Sequence changes in a minibinder against an Imm33-like domain-containing protein

The target was an Imm33-like domain-containing protein from Paraburkholderia.

Target sequence: MKNKSDTLEDLQKETCRKYDLSAIAPEGTVAVALDTIGKFPIYGERVALKDGEEVSWFFHCKSFFSKVDSYKSVQTEQLKDILPAASKFLGLPHGSGFVLDAEGNEQVWAIQNGAMGVRVQSHI

Starting binder sequence: NEELTEEEIEIMEEMMEEFEEEMIEIMDDEELSKEEKKEIIYSYLNFFARLYNSSPSSEARRFIQRMISMAVAFLWLLQ

In silico complex, binder last:
Amino acid sequence: MKNKSDTLEDLQKETCRKYDLSAIAPEGTVAVALDTIGKFPIYGERVALKDGEEVSWFFHCKSFFSKVDSYKSVQTEQLKDILPAASKFLGLPHGSGFVLDAEGNEQVWAIQNGAMGVRVQSHI
Amino acid sequence: NEELTEEEIEIMEEMMEEFEEEMIEIMDDEELSKEEKKEIIYSYLNFFARLYNSSPSSEARRFIQRMISMAVAFLWLLQ
């Protein structure tokens, strides 16, 4: 019998709990630098939404940063197909982000009340 | 205001490239211990967090978060 953490939503909540963060459901659309997919590390940043913005999540791979015009809109439900390793992080609150390497090591950062917290977890 | 001009975006992307170069120089500095490199990176991270909270626009905050993401990636290389 499957336990209660088998769904993607459950994995997102579990990931947030691991880093002592409150889970916030992702929007229906995310931004992805599609030309970088298949490379590592995977980077994700979740920006606060303002003034009619619909996209908070920005994902790219390999390079430390990606230029603004390289991002394409992607339905959030499609992320599990194009960047599955990132899907568990979708619940991270606005003002946070992550780095994930090919070996499964991850770092999560969050800005809370003007303070930076960084957490590291190795999976080797 | 909440949006950046094309010129402002270009300037901020240049700043990202310059920051990357500075981080590489810090990582390659043989006179700095691993712990000292981590302390420098954490100093940048704390500065960026304060700058994020005082930033007037969402585009500027997005860019600050990208600076943070880069700094965290360098911190990871020190593991």

All structures and effects were computed rather than measured, with each outcome drawn from a comparison of predicted interfaces.

1. I9V/R61S was predicted to leave binding about the same as in the starting design. In binder helix 1, I9 had only grazed target V68, and the shorter valine made no lasting contact. In helix 3, R61 had no consistent partner, while serine brushed target V47. Both positions appeared peripheral, and the starting design remained the parent sequence, the best so far and the basis for the next changes.

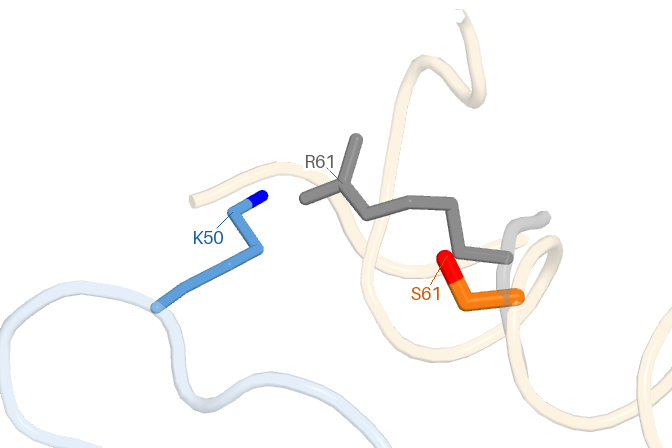
R61S near target K50, with the old side chain in gray, the new one in orange and the target residue in blue. In every panel, a dashed line is a polar contact in that particular model; only those that persist from model to model count as bonds in the text.

2. M16Y/Y52T was expected to hurt binding and was not kept. Binder M16 in helix 1 had rested against target F65, and binder Y52 in helix 2 against target I111. The variant could not be placed reliably on the target, so its contacts were unknown. Enlarging one side chain or shortening the other might have disturbed this hydrophobic packing, but their effects could not be separated.

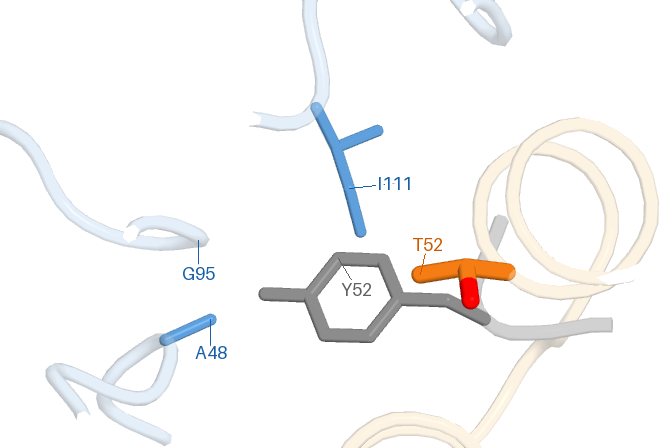
Y52T, shown with target A48, G95 and I111.

3. R62H/F63L, in helix 3, was predicted to strengthen binding. Binder R62 had lain against target V47 and F58. Histidine kept both, added packing with target E45 and Y71, and formed a hydrogen bond to that glutamate. A compact, polar ring plausibly suited this mixed aromatic and acidic patch. Binder position 63 made no persistent target contact as either residue, although an indirect contribution could not be excluded. Both changes entered the parent sequence.

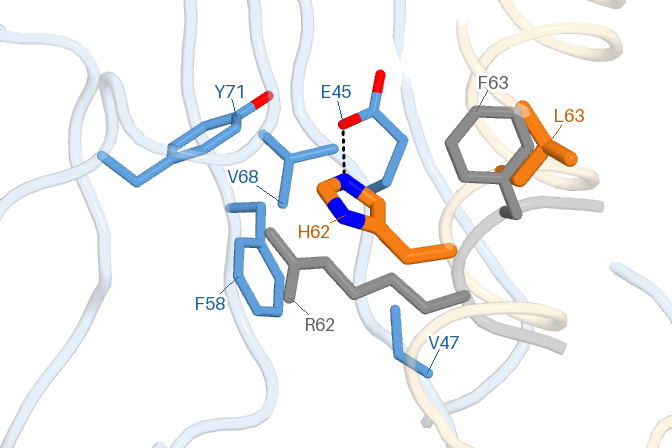
R62H/F63L, with target E45, V47, F58, V68 and Y71.

4. A73Y was expected to help and was carried forward. The alanine, in binder helix 3, had touched target F64, whereas tyrosine reached target P41 and V99. Nearby, binder R66 gained packing against target H60, and binder S69 against target Y43. The large ring probably covered nonpolar surface that a methyl group had left exposed.

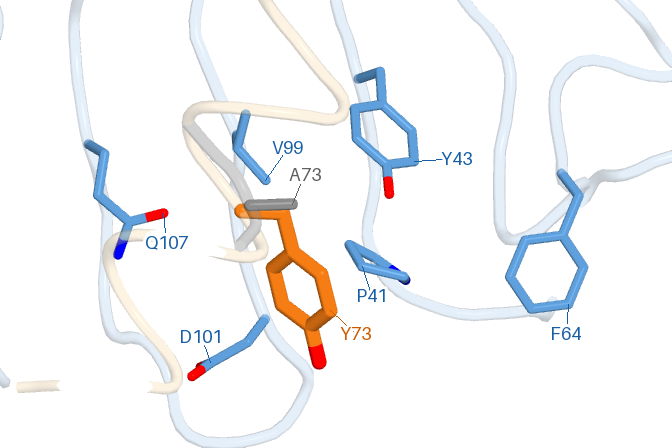
A73Y among target P41, Y43, F64 and V99.

5. Y42Q, in helix 2, was predicted to strengthen binding and joined the parent sequence. Tyrosine had no stable target contact and glutamine only skimmed target V118, so the local contacts explained little. Elsewhere, binder L45, A49 and I68 all left target M116, with L45 and I68 settling on target V118 and A49 on target G117. The benefit may have come from this rearranged packing near the target's C-terminus.

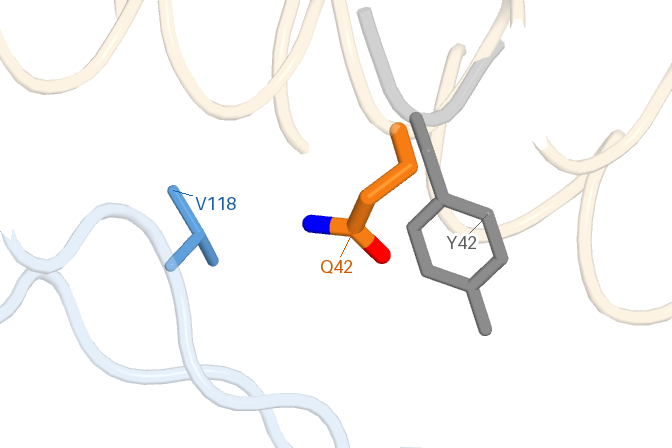
Y42Q beside target V118.

6. Weaker binding was predicted for W76F. Near the end of helix 3, binder W76 had donated a hydrogen bond to target D101 and packed against target N105, Q107, S122 and I124. Phenylalanine retained only N105 and Q107 from this set. Its smaller ring lacks the indole NH, so lost reach and lost hydrogen bonding were both likely causes. The parent sequence kept tryptophan.

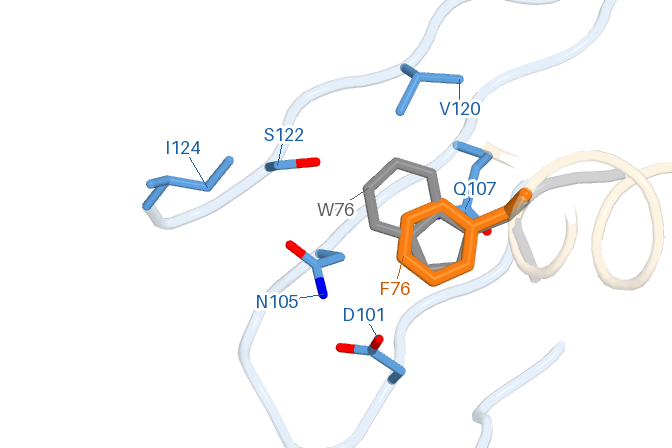
W76F, with target D101, N105, Q107, S122 and I124.

7. V72A was expected to hurt binding greatly and was discarded. Binder V72, in helix 3, had nestled among the target strand residues V99, Q107, W109 and V120. Alanine still touched target W109 and made a hydrogen bond through its backbone to target Q107, but the remaining packing disappeared. Removing the branched side chain probably left this largely hydrophobic site underfilled.

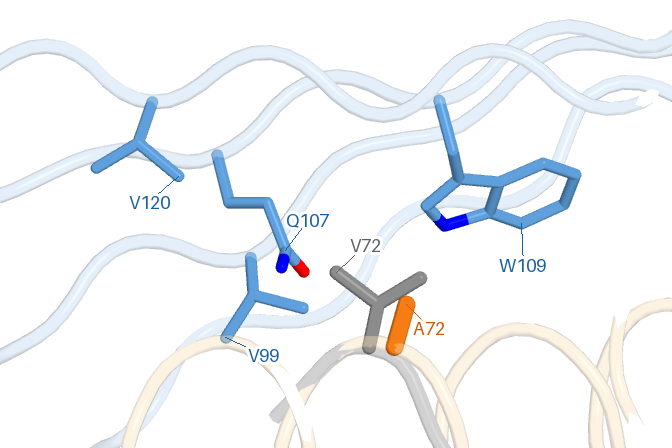
V72A facing target V99, Q107, W109 and V120.

8. S58R, at the start of helix 3, was predicted to weaken binding. The serine had formed a hydrogen bond to target E53. Arginine instead lay along target V47, E53 and F58 and bonded to the backbone of target V55, while binder L45 and I68 lost target V118. The wider reach apparently did not repay the loss of the short polar link or the altered packing elsewhere, and serine was retained.

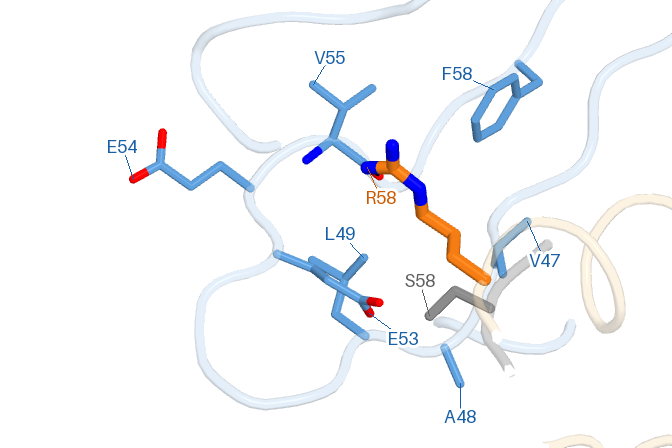
S58R, with target V47, E53, V55 and F58.

9. R66Q was expected to hurt and was not adopted. In helix 3, binder R66 had packed against target E45 and H60 and formed a hydrogen bond to target Y71. Glutamine kept target H60 but turned toward target F65 and the backbone of target S66. The longer, positively charged arginine may have been better suited to lying beside the glutamate while reaching the tyrosine.

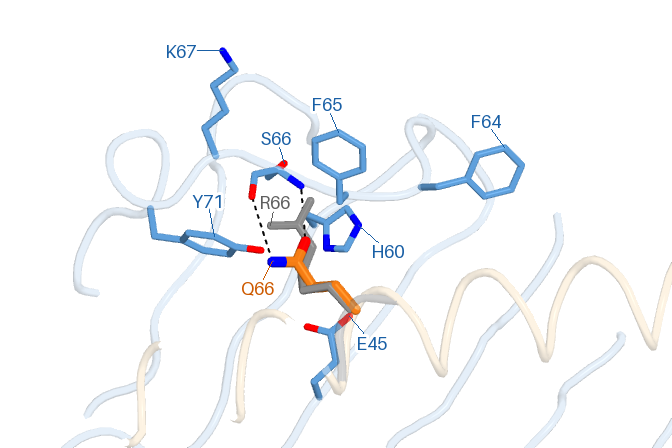
R66Q among target E45, H60, F65, S66 and Y71.

10. The reversion Y73A was predicted to weaken binding sharply. Binder Y73 had covered target P41, Y43 and V99, whereas alanine touched target Y43 and F64. Binder R66 also lost target H60, and binder V72 lost target V99. In agreement with round 4, the tyrosine seemed both to supply its own packing and to support that of its neighbors. It stayed in the parent sequence.

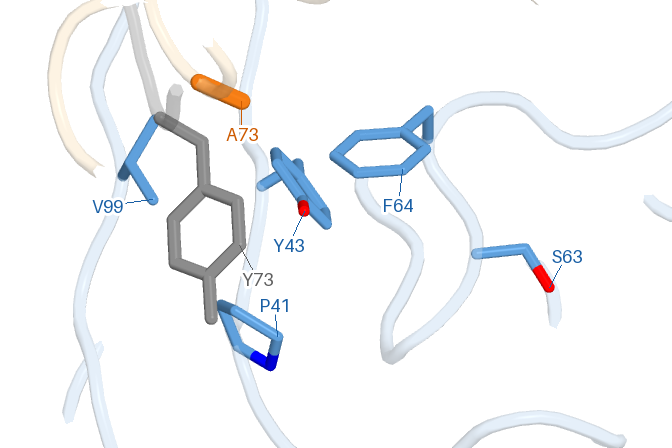
Y73A, shown with target P41, Y43, F64 and V99.

11. Y73F was expected to hurt binding severely and was rejected. Without the hydroxyl, the ring kept target P41 but exchanged target Y43 and V99 for target F64. Binder L45 and I68 also parted from target V118. An aromatic ring alone therefore appeared insufficient. No hydrogen bond to the target had been seen for the tyrosine, so the contacts did not fully explain the size of the effect.

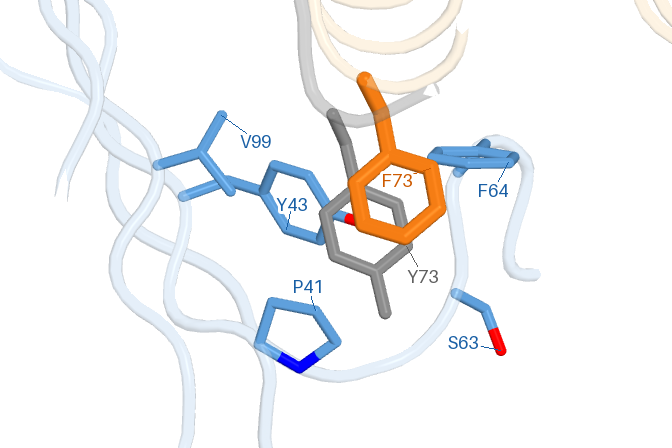
Y73F next to target P41, Y43, F64 and V99.

12. Together, L45A/R66Q were predicted to weaken binding, and neither change was kept. In helix 2, alanine at binder position 45 preserved the leucine's contact with target V118. Binder Q66 again gave up target E45 and Y71 for target F65 and the backbone of target S66. The hydrogen bonds from binder S58 to target E53 and from binder S69 to target E45 were also lost. The outcome resembled that of R66Q alone, leaving the role of L45A unresolved.

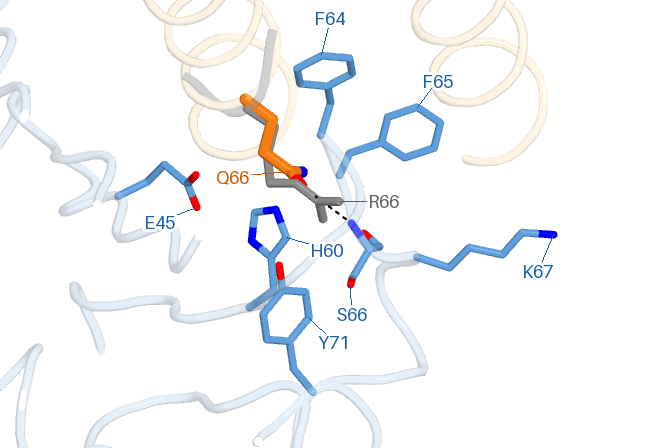
The R66Q change of L45A/R66Q, with target E45, H60, F65, S66 and Y71.

13. No appreciable change in binding was predicted for Q65A. Binder Q65, in helix 3, had contacted target E45, V47 and W109 and formed a hydrogen bond to the backbone of target R46. Alanine kept the packing with target E45 and W109. Despite its central location, the hydrogen bond seemed dispensable, or was offset by new contacts such as binder A49 with target I111. The parent sequence was left as it was.

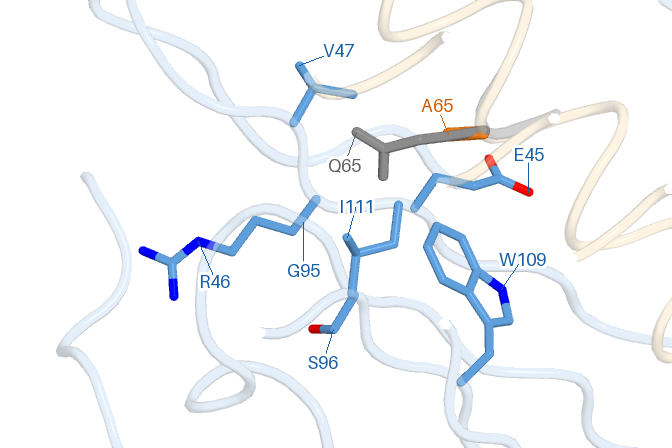
Q65A, with target E45, R46, V47 and W109.

14. S69R was predicted to weaken binding substantially. Binder S69, in helix 3, had touched target Y43 and formed a hydrogen bond to target E45. Arginine made a salt bridge with that glutamate, packed against target Y43, F64, V99 and W109, and bonded to the backbone of target F64. However, binder E17 and E20 in helix 1 lost target F65 and F64, respectively. A bulky residue in the middle of the interface may have won its contacts by displacing others, and serine was kept.

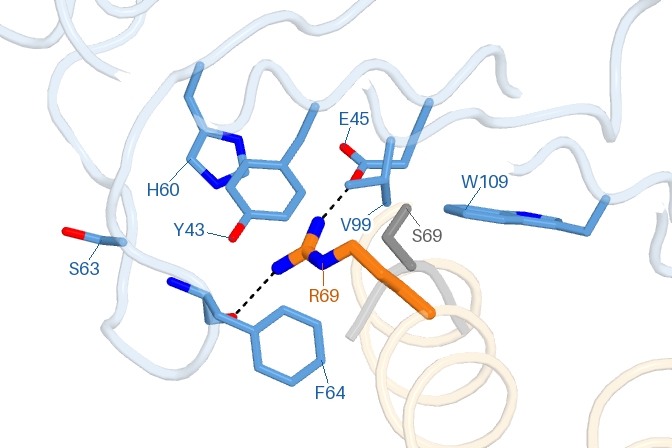
S69R among target Y43, E45, F64, V99 and W109.

15. S58R/V72A was expected to hurt and was set aside. Binder R58 replaced the serine's hydrogen bond to target E53 with one to the backbone of target V55, and lay against target V47 and F58. Binder A72 lost all of the valine's packing, making only a backbone hydrogen bond to target Q107. The penalty was milder than for V72A alone, so the two effects did not simply add, for reasons the contacts left unclear.

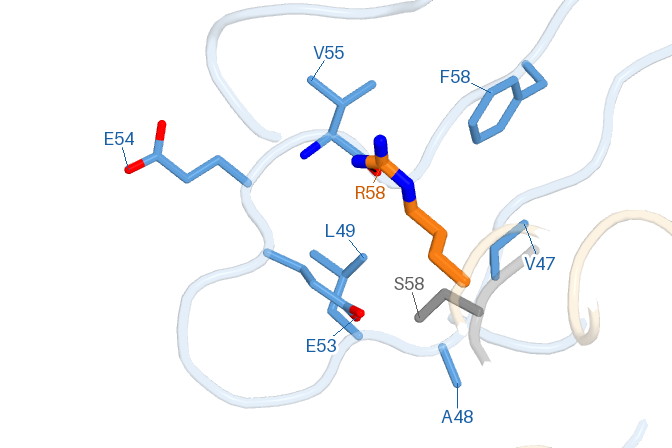
The S58R change of S58R/V72A, with target V47, E53, V55 and F58.

16. E13S was expected neither to help nor to hurt. Binder E13, in helix 1, had leaned on target K67 without forming a salt bridge, and serine had no lasting partner. This contact with a target loop apparently contributed little. The change was not carried forward.

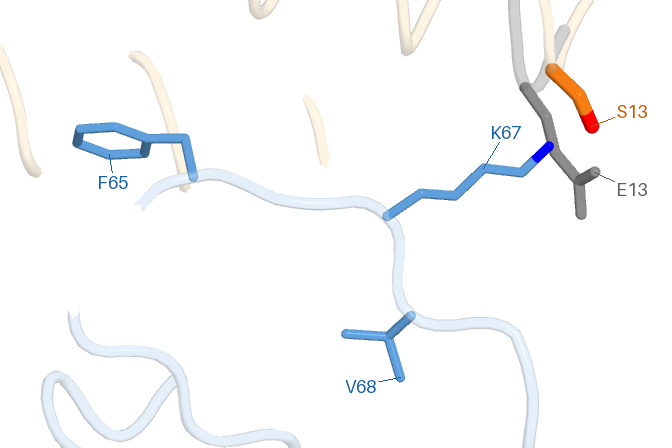
E13S near target F65, K67 and V68.

17. Much weaker binding was predicted for R66Q/V72S, which was not retained. Binder Q66 lost target E45, H60 and Y71, engaging target F65 and the backbone of target S66 instead. Binder S72 touched target W109 and V120 and bonded through its backbone to target Q107, but no longer reached target V99. A small polar residue probably fitted the valine's site poorly, although V72S was not examined alone.

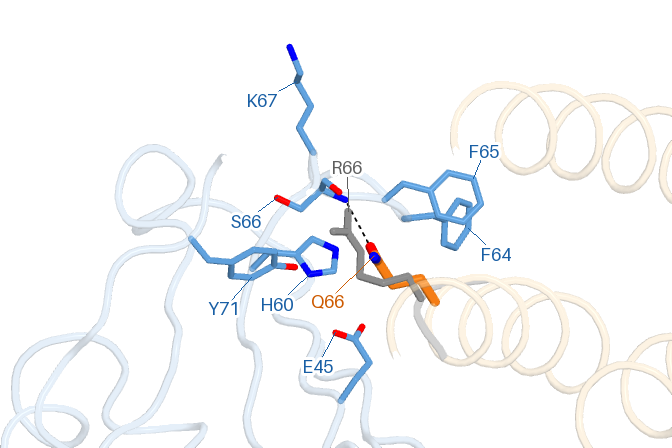
The R66Q change of R66Q/V72S, with target E45, H60, F65, S66 and Y71.

18. Y52L, in helix 2, was expected to hurt binding greatly. Leucine touched target I111, as tyrosine had, so the direct contact did not account for the result. Nearby, binder I68 lost target I111 and V118, and binder V72 lost target V99. The tyrosine may have helped to seat helix 3 against the target's strands, and it remained in the parent sequence.

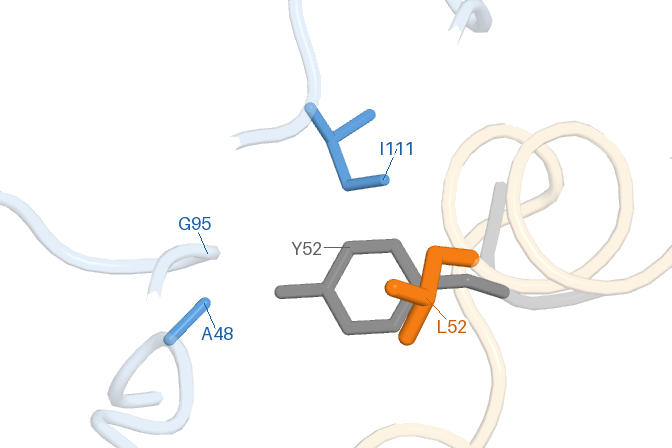
Y52L, shown with target A48, G95 and I111.

The best design was the one reached in round 5. It carried Y42Q/R62H/F63L/A73Y, had a confidently modelled interface and was predicted to bind far more strongly than the starting design.

Final binder sequence: NEELTEEEIEIMEEMMEEFEEEMIEIMDDEELSKEEKKEIIQSYLNFFARLYNSSPSSEARHLIQRMISMAVYFLWLLQ

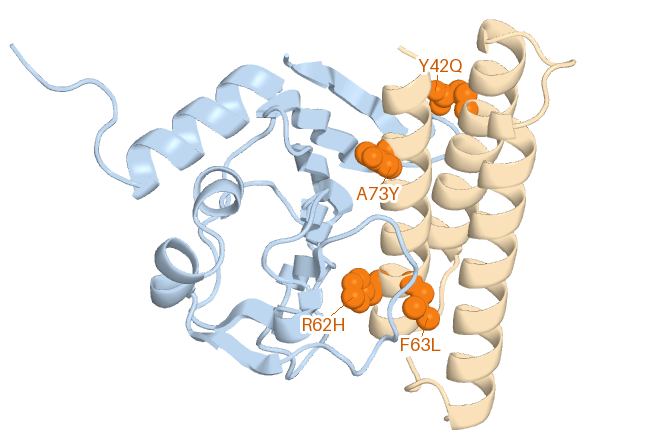
The whole final complex, with the target in pale blue, the binder in pale orange and the side chains that differ from the start as orange spheres.

Overall, the predictions favored a binder that laid helix 3 across the target's strands with closely fitted side chains. They called for valine at binder position 72 against target V99, W109 and V120, tyrosine at 73 over target P41, Y43 and V99, and tryptophan at 76 within hydrogen-bonding reach of target D101. Around target E45, they favored arginine at binder position 66, a small serine at 69 and histidine at 62, the last tested only together with leucine at 63. Serine was preferred at binder position 58, beside target E53. In helix 2, they favored tyrosine at 52 and glutamine at 42, both perhaps acting through neighboring packing.

Binder positions 9, 13, 61 and 65 tolerated the smaller residues tried, without predicted gain. The predictions argued against shrinking binder residues 52, 66, 72, 73 or 76, even by as little as the hydroxyl of Y73. They also disfavored arginine at binder positions 58 and 69, where touching more of the target came with weaker predicted binding.